# Reading the interface of a minibinder against phosphoribosyl-AMP cyclohydrolase

Our target is phosphoribosyl-AMP cyclohydrolase from *Pyrobaculum calidifontis*.

Here is its sequence: MDAVPLATPEEAWRIAKSLNYRHIGGTVVAVVQDVETGEVLMVGHMDPVAVVLTLTTGLAHYYSTSRKRIWLKGETSGHYQIVKEFRTDCDGDAVVLKVVQIGAACHTGARSCFSSPASFKIRLNRDA

And here is the starting design, a 92-residue minibinder: MTEAERIAQEAIKYAEKGDFEGAIKLARKLADTELGREILRNLERIAGFLKKLEDEGDLDEAEEFKEFAKLVFREIITFIMLRYERKRAAQQ

All the structures and effects on binding that follow are computed by a model, and none is measured in a laboratory.

## Helices 3 and 4 against the target's M1, L72 and L53

We begin with two edits together, E38I and F79T. The binder's E38, on helix 3, has no steady partner, while its F79, on helix 4, lies against the target's L72 and E75.

The pair is computed to be strongly favorable, and this mutant becomes the running best. I38 now rests on the target's M1, and T79 hydrogen-bonds to the target's R69. Nearby, the binder's L35 reaches target L72, and the binder's own E75 bonds to the backbone of target I70. Perhaps removing a bulky ring lets helix 4 settle against the target, but we cannot divide the credit between the edits.

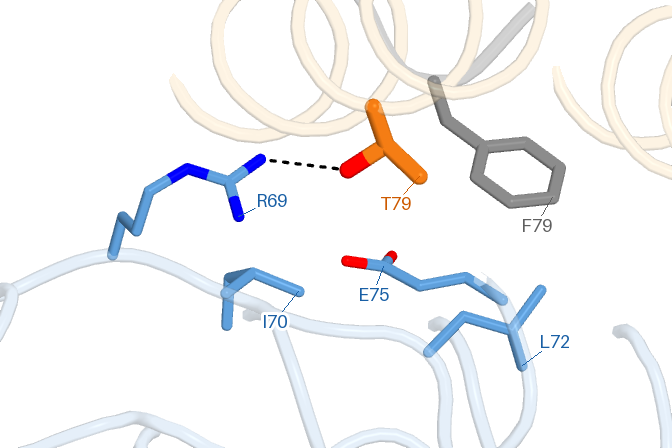
F79T beside target R69, I70, L72 and E75, with the old side chain in gray, the new one in orange and target residues in blue. Only one of the repeated predictions is pictured each time, with dashes for its possible hydrogen bonds; the text counts only contacts that most of the models share.

One turn back along helix 4, consider I76A. The isoleucine sits against the target's L53.

This edit is computed to be favorable, and we carry it forward. Alanine only grazes L53, while the binder's T79 now meets target L72. The likely reading is that isoleucine crowds this spot, and a methyl group lets its neighbors fit better. A hydrophobic contact can cost more in space than it gives back.

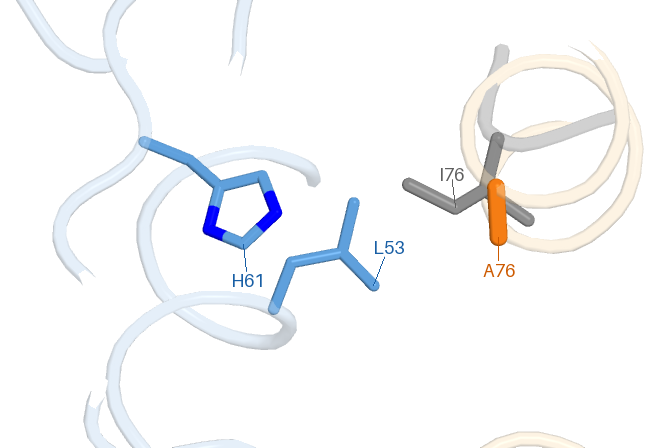
I76A, shown with the target's L53 and H61.

## The edges near the target's E10 and M1

D58R reverses a charge in a binder loop, where the aspartate makes no lasting contact with the target.

The computed effect is neutral, so the running best stands. The arginine does form a salt bridge with the target's E10, but the binder's F49 loses touch with target W13. That may be an even trade, or the bridge may be worth little because water competes for both charges.

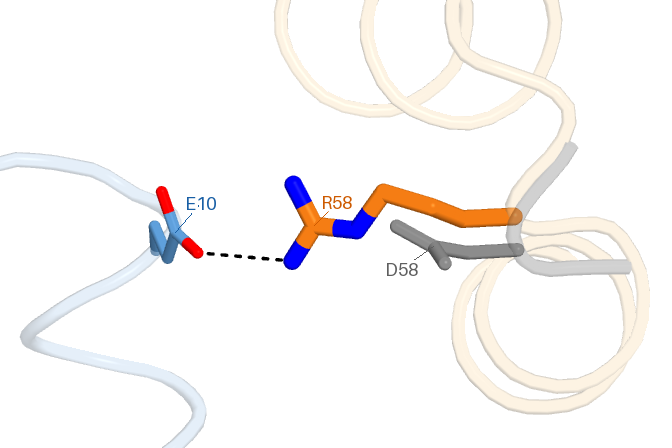
D58R and the target's E10.

Now take E34D, which keeps the charge and shortens the side chain. The binder's E34 leans on the target's M1 and hydrogen-bonds to its backbone.

This mutant also comes out neutral in the prediction, and we keep E34. Aspartate has no steady contact, presumably because it falls short of M1. So that attachment to the end of the target chain seems to contribute little.

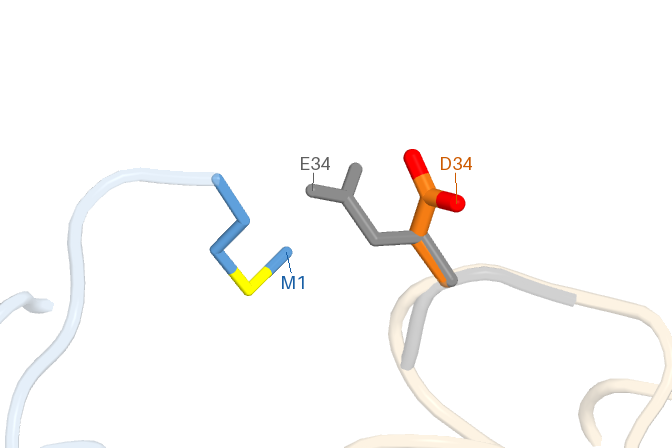
E34D next to the target's M1.

## Around the target's L72 and Y80, and across to E10

Our next mutant combines L71P and R83L on helix 4. L71 touches the target's V49, and R83 lies along the target's E75, hydrogen-bonding to its backbone.

Together they are computed to make no real difference, and the pair is set aside. P71 still touches V49, and L83 stays against target E75 without the hydrogen bond. The binder's E34 and L35 let go of target M1 and L72, respectively. Proline usually strains a helix, so a cost from one edit could be hiding a gain from the other.

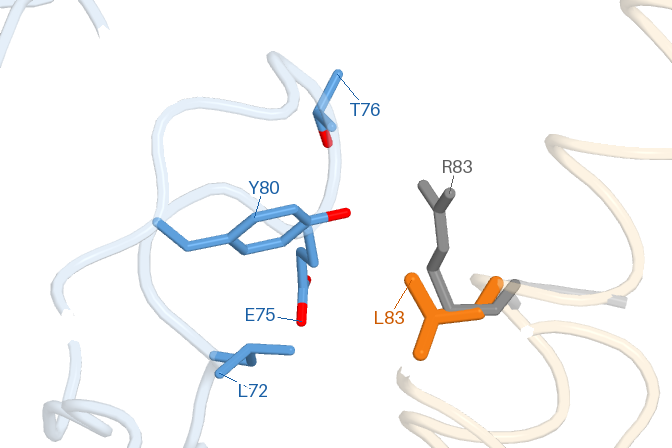
R83L among target residues L72, E75, T76 and Y80.

What about I38D with K52H? On helix 3, I38 contacts the target's M1, and K52 forms a salt bridge with the target's E10.

The prediction is essentially unchanged, as is the running best. Neither new residue finds a steady partner. The bridge from binder E64 to target K17 also goes, while binder R83 gains a hydrogen bond to target Y80. We can infer that these bridges are dispensable, and that the M1 contact of I38 is probably not the main source of our earlier gain.

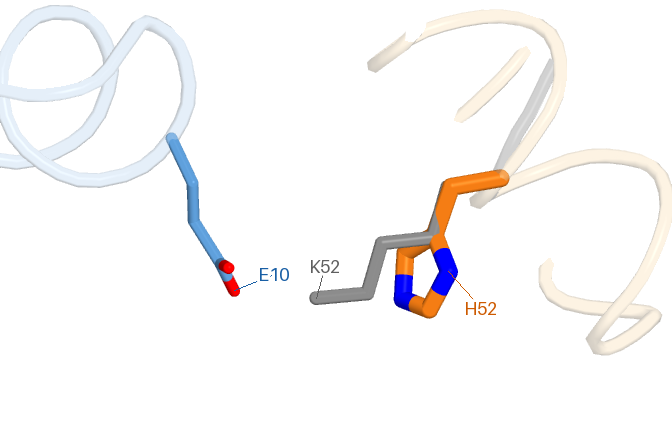
K52H with the target's E10.

With T79L we return to helix 4, where the threonine rests on the target's L72.

Leucine is computed to be neutral, so threonine stays. L79 covers the same L72, and the binder's R86 picks up target E75 as its R83 loses the backbone bond there. Apparently position 79 can do its job without a hydroxyl group.

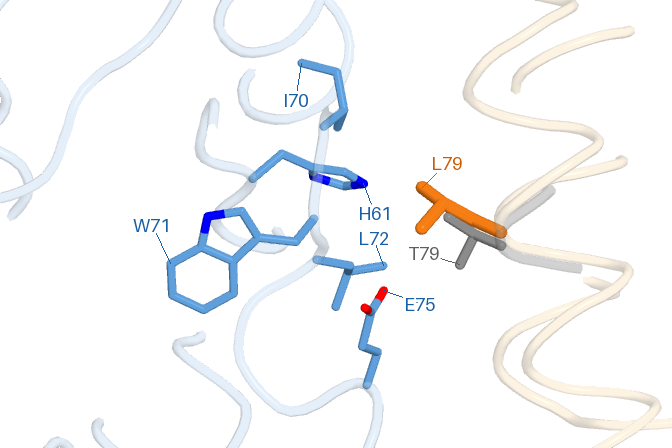
T79L facing target H61, I70, W71, L72 and E75.

Next we pair L35A with R83L. The binder's L35 touches target M1, L72 and Y80, and its R83 holds target E75 through packing and a backbone hydrogen bond.

This combination is computed to be slightly favorable, and both edits join the running best. A35 keeps only Y80, L83 spans target L72 and E75, and the binder's I38 now lies on target T57 and L59. One leucine may be taking over the nonpolar surface that the other vacates. Still, the gain is small, and we have seen neither edit alone.

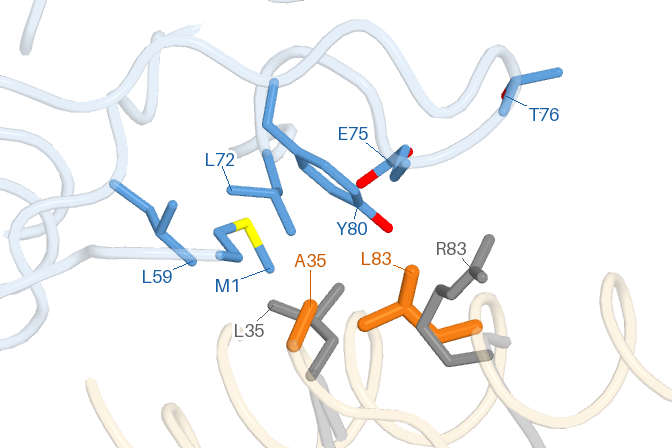
L35A and R83L, with target M1, L59, L72, E75, T76 and Y80.

Here is T79L again, this time with R45E. The binder's R45 lies across target P5 and P9 and hydrogen-bonds to the backbone of target T56, while T79 still sits on target L72.

The computed result is a tie, and we adopt neither edit. E45 retains only P9. L79 reaches the target's W71 as well as L72, but the binder's L83 comes off L72, and the salt bridges to target E10 and K17 disappear. Gains and losses plausibly cancel.

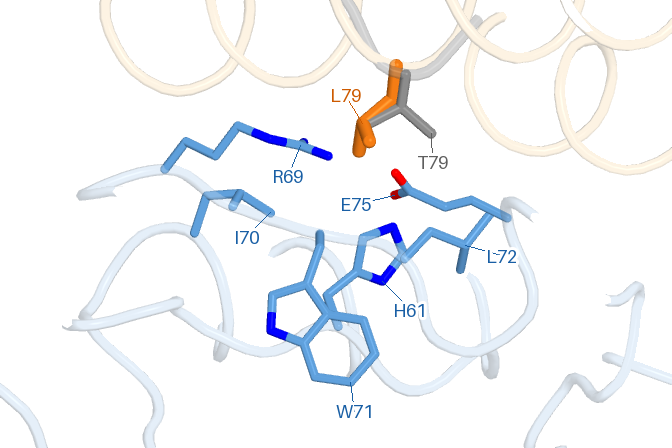
T79L near the target's H61, R69, I70, W71, L72 and E75.

Suppose we combine T79L with R41K instead. The binder's R41 has no stable target contact, and T79 starts from its place on target L72.

Once more the mutant is computed to be neutral, leaving the running best alone. K41 finds no partner either. L79 meets target W71 and L72, and the binder's R86 gains a salt bridge to target E75 and a hydrogen bond to target T76. Yet binder L83 again loses L72, which suggests that the leucines at 79 and 83 compete for one patch.

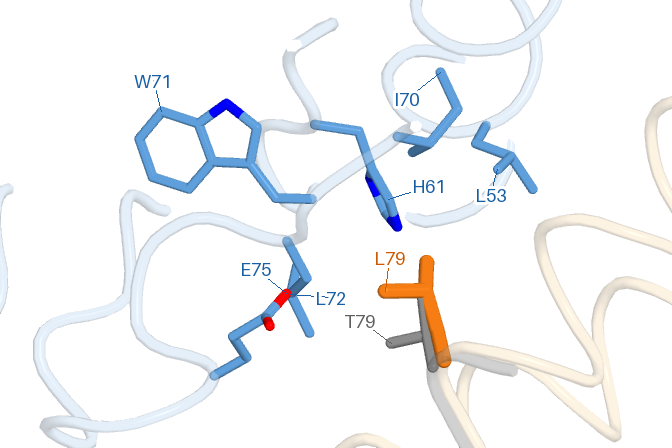
T79L, drawn with target L53, H61, I70, W71, L72 and E75.

## The target's R69 strand and W13 helix

T78W puts a large ring on helix 4, where threonine only brushes the target's R69.

Predicted binding holds level, and we retain T78. Tryptophan does lie against R69, and the binder's E75 forms a salt bridge with that arginine. Meanwhile, binder R45, K52 and R86 lose contacts with target P9, E10 and T76, respectively. The added bulk seems to redistribute contact without improving the overall fit.

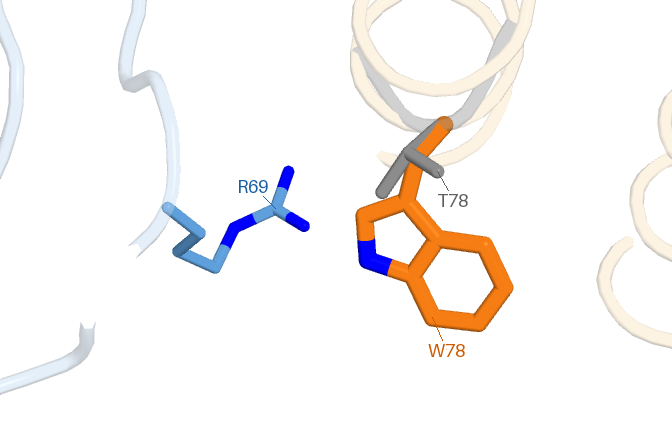
T78W alongside the target's R69.

F65M exchanges a ring for a flexible chain. The binder's F65 is one of several residues gathered around the target's W13.

The exchange is computed to be neutral and is not carried forward. Methionine keeps the W13 contact, although the bridge from binder K52 to target E10 drops out. Nonpolar surface appears to be enough here, aromatic or otherwise.

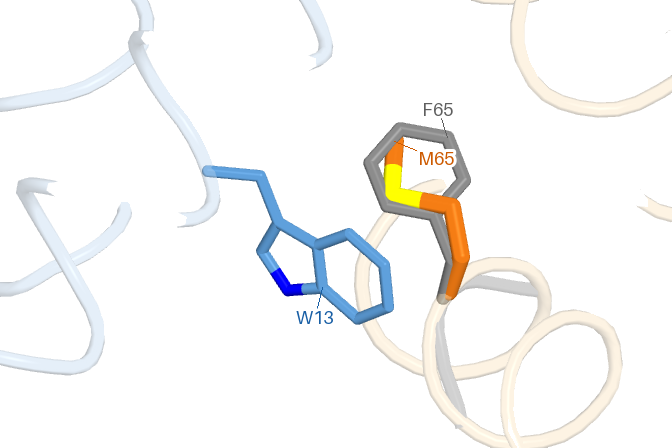
F65M against the target's W13.

Now consider A35L with E75H, both on the binder. A35 touches target Y80, while our E75 lies against target V49 and I70 and hydrogen-bonds to the I70 backbone.

The pair is computed to be neither favorable nor unfavorable, so the running best remains. Histidine preserves the backbone bond and contacts target L53, I70 and W71. The restored leucine reaches target L59, L72 and Y80, while binder I38 leaves target T57 and L59 for M1. Positions 35 and 38 may share the available room. Notice, too, that alanine at 35 is not required in this combination.

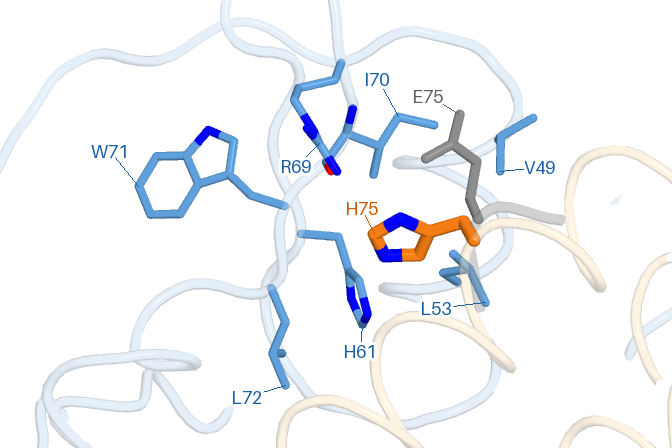
Binder edit E75H among target V49, L53, H61, R69, I70, W71 and L72.

## From the target's T56 to its T76 loop

R45S and R86S replace two long, charged side chains with serines. The binder's R45 contacts target P5, P9 and the T56 backbone, and its R86 rests on target T76.

The computed effect is neutral, and the arginines stay in the running best. S45 merely skims P9, and S86 hardly reaches target E75 and T76. For all their contacts, these arginines seem to add little to predicted affinity, perhaps because holding a flexible side chain still has a cost.

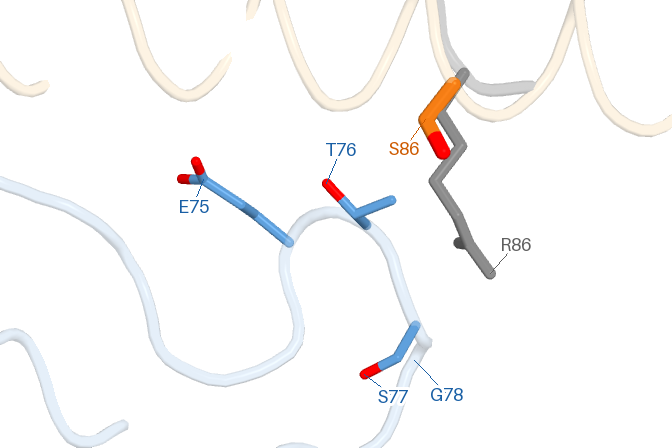
R86S by the target's E75, T76, S77 and G78.

On helix 4, take L71I together with E75Y. The binder's L71 has only glancing contact with target V49, and its E75 touches V49 and target I70, with that backbone hydrogen bond.

This mutant is computed to be on a par with the running best, which we keep. I71 makes fuller contact with V49, and Y75 lies on target R69 and I70 without the hydrogen bond. Extra packing may make up for the missing polar interaction.

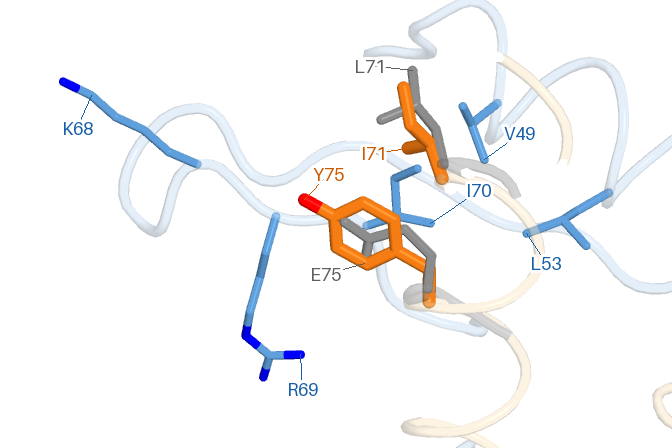
Binder edits E75Y and L71I, with target V49, L53, K68, R69 and I70.

N42Q lengthens an amide side chain on helix 3. The asparagine nestles against the target's T56 and T57 and hydrogen-bonds to T56.

The edit is computed to be neutral, and N42 stays. Glutamine touches both threonines but gives up the hydrogen bond, and binder R45 loses its bond to the T56 backbone. Covering this surface may matter more than those particular bonds.

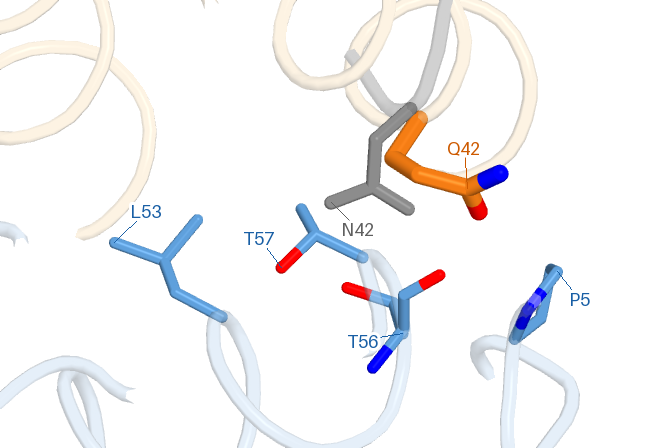
N42Q beside the target's P5, L53, T56 and T57.

## The interface as a whole

The best design overall carries L35A, E38I, I76A, F79T and R83L, and it is computed to be far more favorable than the start.

Its sequence is: MTEAERIAQEAIKYAEKGDFEGAIKLARKLADTEAGRIILRNLERIAGFLKKLEDEGDLDEAEEFKEFAKLVFREAITTIMLLYERKRAAQQ

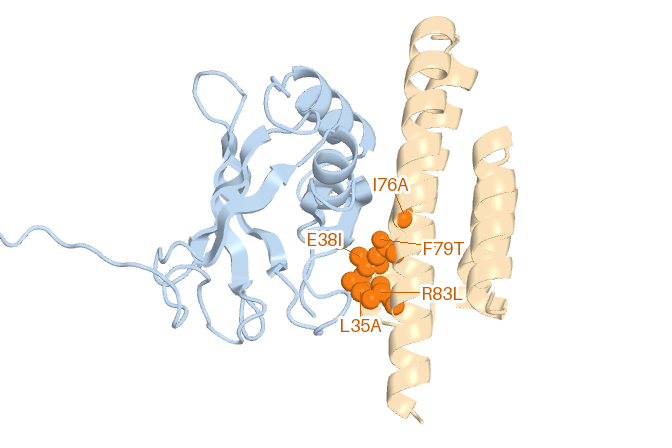
The final complex, with the target in pale blue, the binder in pale orange and side chains that differ from the start as orange spheres.

So what does this target want? The confidently predicted interface rests on helices 3 and 4. The binder's F49, F65 and F68 surround target W13, with F68 and V72 extending over target V49, V52 and L53. Binder I46 covers target P9, and N42 covers target T56 and T57. Most of these positions go unedited, so we infer their importance from contacts, though methionine serves at 65 and glutamine at 42.

The predictions favor modest side chains where helix 4 meets target L53 and L72. Alanine at binder position 76 is the clearest case, and either threonine or leucine suits 79. Isoleucine at 38 is favored together with threonine at 79, and alanine at 35 with leucine at 83 adds a slight advantage.

They argue against isoleucine at 76 and, less certainly, phenylalanine at 79. They also give us little reason to chase salt bridges or hydrogen bonds around the edges, since those come and go with little computed effect. What they favor is a largely nonpolar face with room to sit comfortably against the target.